# A nanobody against a MobA-like protein from Beggiatoa

The target is a putative MobA-like protein from the bacterium Beggiatoa, and the sequence used here may be just one domain of it.

Target sequence: MHITGILLAAGQSQRFGSPKLRHILPQQQLPLILASAQILQPWVKQLLVVVRPDDIELQRLLTIAGYTYVICEASTLGMGHSLACGVQASATADAWLVALADMPFIQAQTIQRLVTHLENGVALVAPYYRGKRGHPVGFAHQFYTPLSQLTGDSGARAIIEAHITTLLPLHGDDKGILQDIDTIDDLPPA

Starting binder, a 122-residue nanobody: QVQLVESGGGSVQPGGSLRLSCVVSGYTSGINGRGWFRQVPGKGLEWVSGIIRSDGDTYYADSVKGRFTISQDNAKNTVYLQMNSLKPEDTAMYYCAAFIPEEGYNIIRAYWGKGTQVTVSS

This is the structural model for those sequences.
């Protein structure tokens, strides 16, 4: 089965005060984007990182680190456009695993469980921690059309809600599925 | 079809030198950059060095600075890695990578060679 990981990295860093995705995480000794990508890379056939056109330094970092990336001209219009770019660039995938670039704390076991269910034919799968849905979210190919046509800021939320009875919730103890880095105060201590 | 062909690997004693080559063919849209990566069995892929096609800028991992030199011959679509003062910890499978735009979707895709073994031992 061809599962494509889509890592959404075209967001702005306004509240962080600096280029967030290139900021070195003190414990991992890696840029935030690379810590997030490493969690996904072993479990997918390919990983596409979706970036905005003006983020030249992130593009160079991804080149040095050996990651394929998609330059999304429409990404400034919202996360839905970024996700559509990634899905369109991988139209032959059997499934997608959609992740956010600012979430470096997701456990590898969570990714493995998501991939296993997609490989077993589950159409829509997401991890849950204490009743809250987190990231990444897995989509089978039947979602190609609605994903590739996304616009706006909400990403795939409306698609998930419209198909909530199809969603397989994976309950577990990984709070990293809810932990993003938005400001410098969200960084773990050194 | 994009193809990367590596050569120049082999066995050498500590302090020795090797020169790796990688020829890239089968692309139509240009090359954004090329690089060298290495992997010890059971460990993750480690970036070693890179060169950006448009400005010729070179980059090196701290572990190889001053010992390794990346260069390119654009007329031959070849990237080189000159490895001097080799150490046992440089022992790895070395992979060439090329970063090539795909038309229609603004994808910069990483393409990989099959690798060439470098062994540094007494």
């Amino acid at each position: 089965m061809h599962i494509t990981g889509i890592l959404l990295a075209a967001g702005q860093s306004q509240r962080f005060g600096s280029p967030k995705l290139r900021h070195i995480l003190p414990q991992q000794q890696l840029p935030l984007i690379l810590a997030s990508a490493q969690i996904l890379q072993p479990w997918v056939k390919q990983l596409l990182v979706v970036v905005r056109p003006d983020d030249i330094e992130l593009q160079r970092l991804l080149t040095i680190a050996g990651y394929t990336y998609v330059i999304c001209e429409a990404s400034t219009l919202g996360m839905g456009h970024s996700l559509a770019c990634g899905v369109q660039a991988s139209a032959t995938a059997d499934a997608w695993l959609v992740a956010l670039a600012d979430m470096p704390f997701i456990q590898a076991q969570t990714i493995q469980r998501l991939v296993t269910h997609l490989e077993n034919g589950v159409a829509l799968v997401a991890p849950y921690y204490r009743g809250k849905r987190g990231h990444p979210v897995g989509f089978a190919h039947q979602f190609y059309t609605p994903l590739s046509q996304l616009t706006g800021d909400s990403g795939a939320r409306a698609i998930i809600e419209a198909h909530i009875t199809t969603l397989l919730p994976l309950h577990g103890d990984d709070k990293g599925i809810l932990q993003d880095i938005d400001t410098i105060d969200d960084l773990p201590p050194a | 079809q994009v193809q990367l062909v590596e050569s120049g690997g082999g066995s050498v004693q500590p302090g020795g030198s090797l020169r790796l080559s990688c020829v890239v063919s089968g692309y139509t849209s240009g090359i954004n950059g090329r690089g060298w990566f290495r992997q010890v069995p059971g460990k993750g892929l480690e970036w070693v060095s890179g060169i950006i096609r448009s400005d010729g800028d070179t980059y090196y991992a701290d572990s190889v600075k001053g010992r390794f030199t990346i260069s390119q011959d654009n007329a031959k679509n070849t990237v080189y890695l000159q490895m001097n003062s080799l150490k046992p910890e440089d022992t790895a499978m070395y992979y060439c990578a090329a970063f090539i735009p795909e038309e229609g979707y603004n994808i910069i895709r990483a393409y990989w060679g099959k690798g060439t073994q470098v062994t540094v031992s007494s």

Numbering runs sequentially along each chain, without an antibody numbering scheme. Every structure and binding outcome described here is a computational prediction, not a measurement.

The site on the target runs from a helix carrying Arg60, Thr63 and Ile64, through a loop from Gly66 to Thr68, into a strand from Tyr69 to Ile71. Gln46 and Ala89 lie nearby. The nanobody starts with its CDR2 loop against Arg60, framework aromatics over the end of the helix, and CDR3 paired with the strand, backbone to backbone.

## CDR3 and the target's loop and strand

The first variant is F99P+R109K, both in CDR3. The binder's Phe99 rests against the target's Thr63 and Gly66, while Arg109 hydrogen-bonds to Gln46 and leans on Thr68. The predicted grip is looser than that of the starting design, which stays in place. No reliable bound structure emerges. Proline restricts the backbone, and lysine keeps arginine's charge but has less reach and fewer hydrogen-bond donors, so either could be responsible.

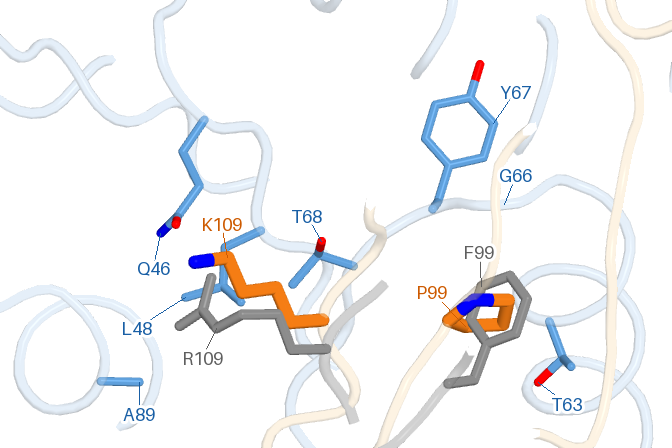
F99P+R109K near target residues including Gln46, Thr63, Gly66 and Thr68, with old side chains in gray, new ones in orange and the target's residues in blue. Dashes in these pictures mark polar contacts in a single prediction; the discussion ignores those that don't recur across predictions.

N32R+I108V changes CDR1 and CDR3 together. The binder's Asn32 only grazes the target's Tyr69, while Ile108 pairs with Tyr69 through the backbone and lies against both Tyr69 and Ile71. Set against the starting design, this variant is a stronger predicted binder, and both substitutions are carried forward.

Arg32 brushes Gln59, Tyr69 and Ile71. Val108 keeps its backbone bond and packing with Tyr69 but lets go of Ile71, and elsewhere the binder's Tyr59 settles against the target's Ile64. Valine suits a strand and arginine reaches farther than asparagine, but their contributions cannot be separated.

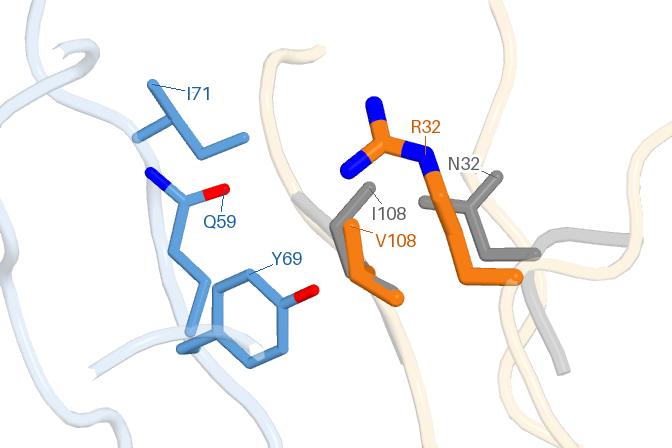
N32R+I108V with the target's Gln59, Tyr69 and Ile71.

Y105L replaces a CDR3 tyrosine that, in the best design so far, makes only glancing contact with the target's Gln88. The change seems to do nothing to predicted binding, and Tyr105 stays. Leu105 has no lasting contact with the target, which suggests that the ring was contributing little.

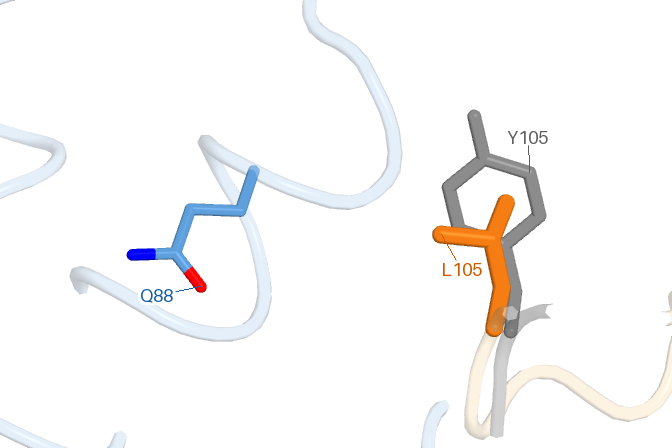
Y105L beside the target's Gln88.

I107F+V108I enlarges neighboring CDR3 side chains. Ile107 sits against the target's Ala89, and Val108 pairs with Tyr69. This variant probably binds much less strongly, and it is dropped. The prediction finds no convincing way to place it on the target. Isoleucine at 108 was compatible with the starting complex, so suspicion falls on the phenylalanine, whose ring may not fit beside Ala89.

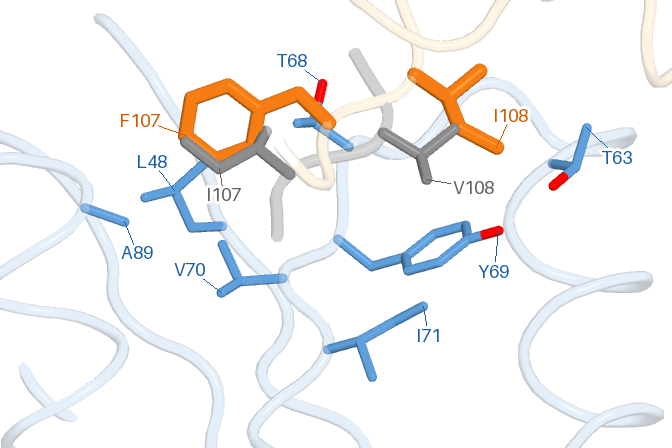
I107F+V108I alongside the target's Thr68, Tyr69, Val70, Ile71 and Ala89.

V108H+R109I alters both the valine paired with the target's Tyr69 and the arginine that reaches Gln46 and Thr68. The model estimates that the pair sharply diminishes binding, and neither substitution is kept. The bound arrangement becomes uncertain. Isoleucine cannot make arginine's side-chain hydrogen bond, and a polar histidine ring may sit poorly against Tyr69. Either or both could matter.

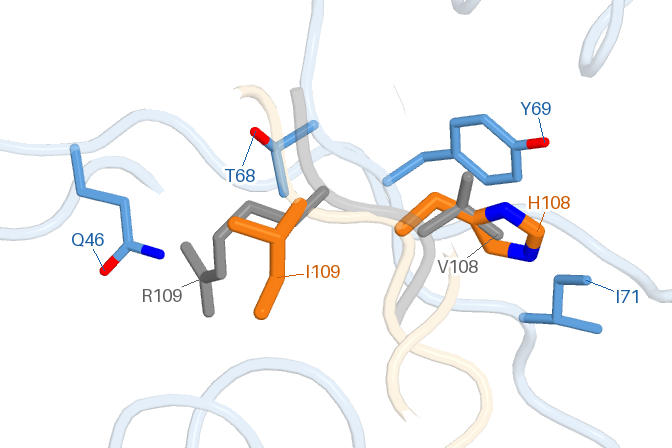
V108H+R109I with the target's Gln46, Thr68, Tyr69 and Ile71.

## The face of the helix

G33A+D57E adds a carbon to each of two binder residues. Gly33 in CDR1 skims the target's Thr63, and Asp57 in CDR2 is only lightly in contact with Arg60. The predicted grip is far looser than before, so the variant is set aside. It has no dependable docked structure, and such faint original contacts do not explain the loss. Glycine may allow a close approach or a backbone shape that alanine cannot, or glutamate may put its charge in the wrong place.

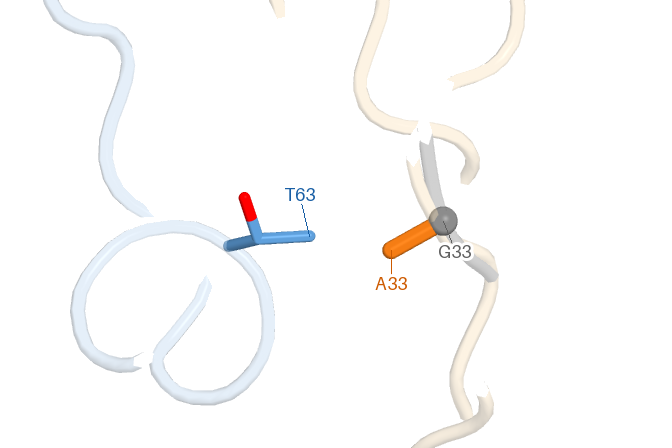
G33A near the target's Thr63, with the variant laid onto the earlier design's pose.

G33F+S54Q puts an aromatic ring at the same glycine and lengthens Ser54, a CDR2 residue that just reaches the target's Arg60. Compared with the best design so far, it is a much weaker predicted binder and is discarded. Its position on the target is again unresolved. Crowding near Thr63 is plausible, although the glutamine may share the blame.

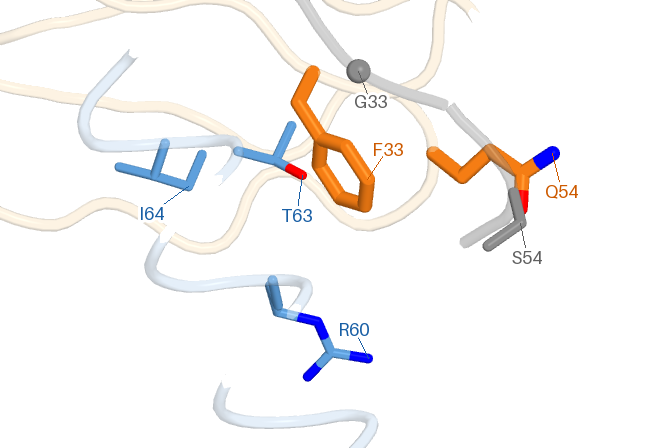
G33F+S54Q facing the target's Arg60, Thr63 and Ile64.

I52V+R109D shortens the CDR2 isoleucine that lies against the target's Arg60 and reverses the charge of the CDR3 arginine bonded to Gln46. The change seems to hurt predicted binding badly, and both original residues stay. There is no trustworthy complex to inspect. Valine would offer Arg60 less surface, and aspartate is probably too short to reach Gln46. Each replacement of Arg109 has now fared poorly, but always alongside another substitution.

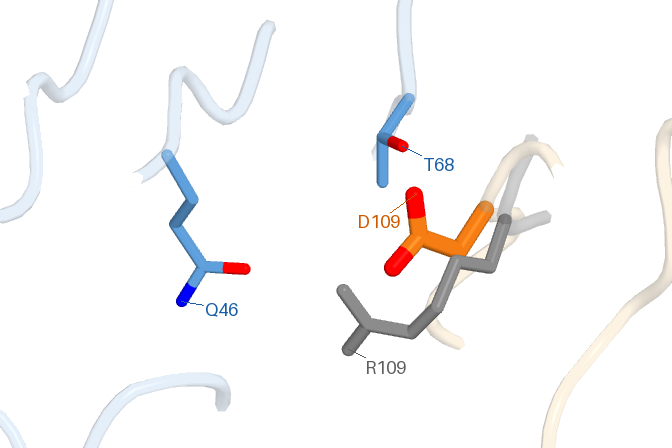
R109D near the target's Gln46 and Thr68, with the variant laid onto the earlier design's pose.

I52R changes only the isoleucine lying against the target's Arg60. The variant probably binds far less strongly and is not kept. The model cannot settle on a bound position for it. A likely reason is that a compact hydrophobic contact gives way to a long, positively charged side chain right beside the target's own positive charge.

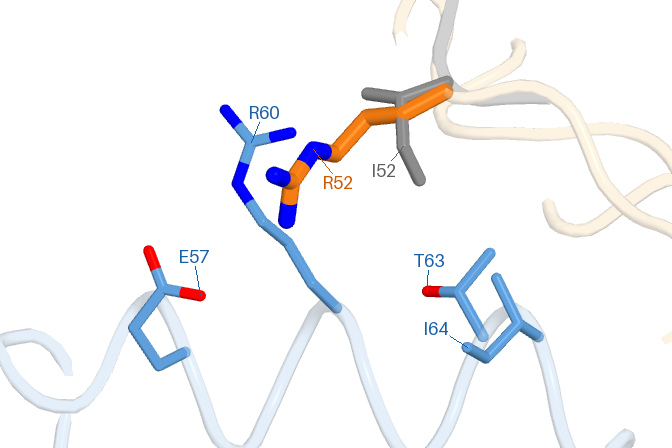
I52R among the target's Glu57, Arg60, Thr63 and Ile64, with the variant laid onto the earlier design's pose.

## Over the Gly66 to Thr68 loop

R34Y+A110P replaces Arg34 in CDR1, which has no consistent target contact, and Ala110 in CDR3, which makes a backbone hydrogen bond to the target's Thr68. The model estimates that the pair boosts binding, and this becomes the best design so far.

Tyr34 also makes no steady contact, while Pro110 packs against Thr68 in place of the hydrogen bond. The proline ring may stiffen CDR3 in a useful shape, or the tyrosine may help indirectly from within the nanobody. Neither is tested alone.

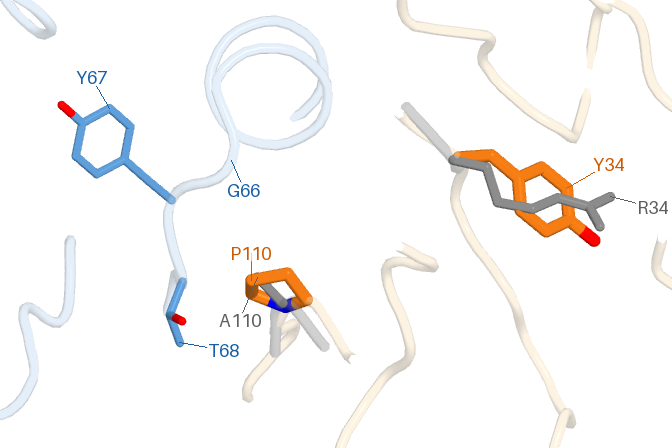
R34Y+A110P with the target's Gly66, Tyr67 and Thr68.

## Around Arg60 and Ala89

D57T removes a negative charge from CDR2. In the best design so far, Asp57 now forms a salt bridge with the target's Arg60. The variant's predicted grip is much looser, and the aspartate stays. Thr57 falls out of steady contact, and the binder's Tyr59 loses its hydrogen bond to Arg60 as well. Asp57 may therefore hold the arginine in position for its other partners. Given the D57E variant, side-chain length could matter along with charge.

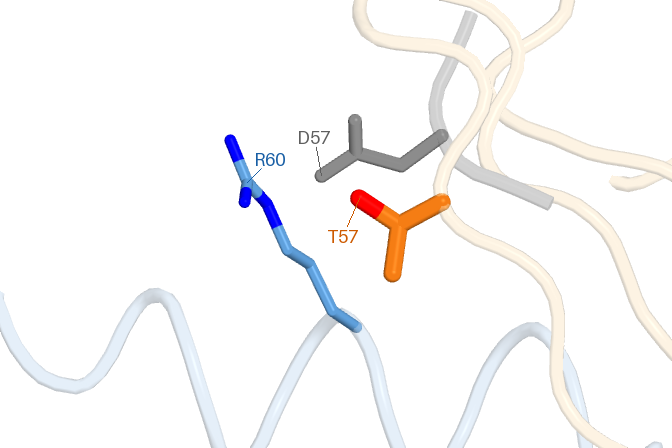
D57T beside the target's Arg60.

I107Y, in CDR3, changes only the isoleucine resting on the target's Ala89. Against the best design so far, it is a far weaker predicted binder and is dropped. No clear binding mode is found. Together with the I107F variant, this suggests that the space beside Ala89 suits a branched aliphatic side chain better than an aromatic ring.

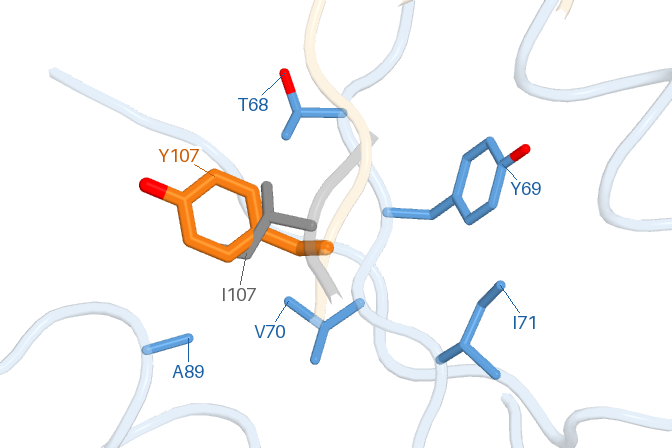
I107Y near the target's Ala89 and the stretch from Thr68 to Ile71.

G33V+Y59F adds a branched side chain at the binder's glycine near Thr63 and removes the hydroxyl from its Tyr59, which hydrogen-bonds to the target's Arg60 and covers Ile64. The change seems to hurt a great deal in the prediction, and it is left behind. The complex is too uncertain to read contacts from. Phenylalanine cannot make that hydrogen bond, but this is also another poor result for a side chain at position 33, so the cause remains open.

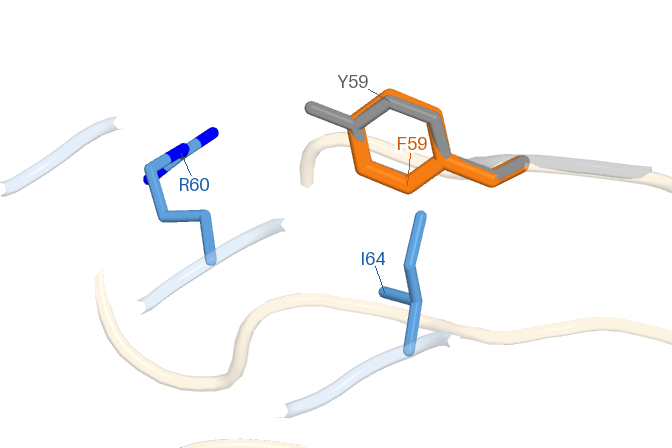
Y59F with the target's Arg60 and Ile64, with the variant laid onto the earlier design's pose.

D55Y replaces the other CDR2 aspartate that forms a salt bridge with the target's Arg60. This variant probably binds much less strongly, so Asp55 remains. It yields no credible bound structure. Tyrosine could in principle stack on an arginine, but here the lost charge, the added bulk or both appear to outweigh that.

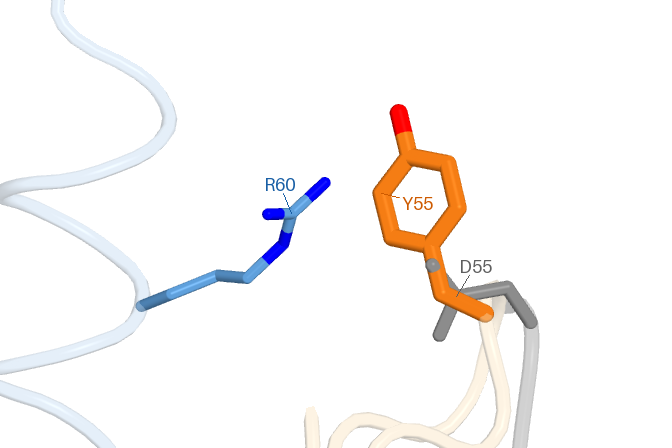
D55Y beside the target's Arg60.

## Where the helix meets the loop

F99A strips the ring from the CDR3 residue that lies against the target's Thr63 and Gly66. The model estimates a large boost in binding, and the substitution is carried forward.

Ala99 still touches Thr63 but no longer Gly66, while the binder's Pro110 gains contact with both Gly66 and Tyr67. The phenylalanine may have been propping CDR3 away from the target's loop. Smaller size is not enough on its own, judging by the earlier F99P+R109K variant, though that one also altered the backbone and Arg109.

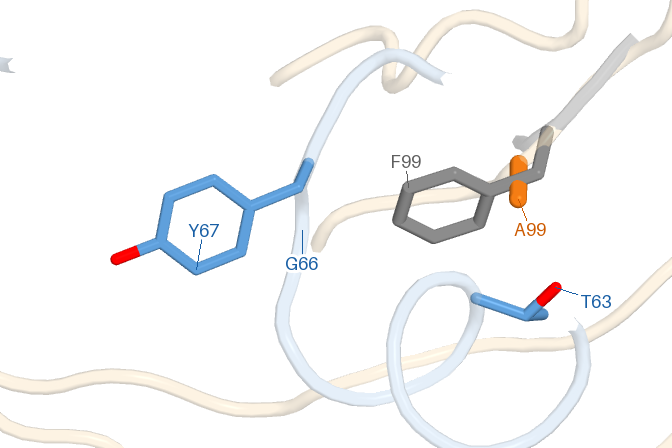
F99A with the target's Thr63, Gly66 and Tyr67.

Y34W+G104R enlarges Tyr34 in CDR1, which now grazes the target's Ile64, and Gly104 in CDR3, which has no regular contact. The predicted grip is about as tight as before, and the best design so far is retained. Trp34 likewise only brushes Ile64, and Arg104 finds no stable partner on the target. The extra bulk seems to fall where it adds little.

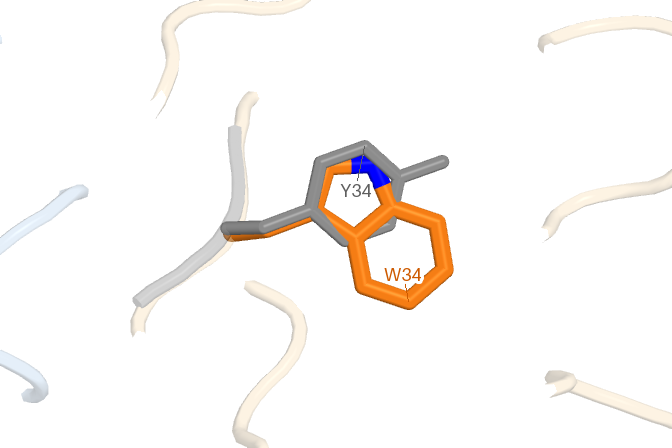
Y34W in close-up, with no target residue near enough to be drawn.

## What this target wants from a binder

The best design overall carries N32R+R34Y+F99A+I108V+A110P. It is predicted to bind far better than the starting nanobody, with a confidently modelled interface.

Its sequence: QVQLVESGGGSVQPGGSLRLSCVVSGYTSGIRGYGWFRQVPGKGLEWVSGIIRSDGDTYYADSVKGRFTISQDNAKNTVYLQMNSLKPEDTAMYYCAAAIPEEGYNIVRPYWGKGTQVTVSS

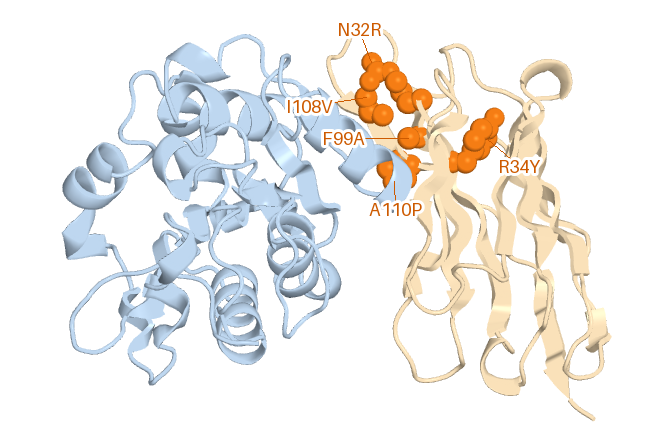
The whole final complex, with the target in pale blue, the binder in pale orange and the side chains that differ from the start as orange spheres.

Around the target's Arg60, the predictions favor a binder with aspartates at 55 and 57 for salt bridges, Tyr59 for a hydrogen bond, and hydrophobic Ile52 packed against Arg60, Thr63 and Ile64. The framework's Phe37, Trp47 and Trp112 cover Ile64 to Gly66, though none was varied.

Along the target's strand, the favored design pairs the backbones of its Asn106 and Val108 with Ile71 and Tyr69. Its Arg32 hydrogen-bonds to Tyr69, Ile107 rests on Ala89, and Arg109 reaches Gln46. Over the loop, a small alanine at 99 appears to let Pro110 lie close against Gly66, Tyr67 and Thr68. Binder positions 34, 104 and 105 look more forgiving.

The predictions argue most clearly against removing either negative charge beside Arg60, putting arginine at 52, or placing an aromatic ring at 99 or 107. Replacing Gly33 or Arg109 also looks risky, although that evidence comes only from paired substitutions.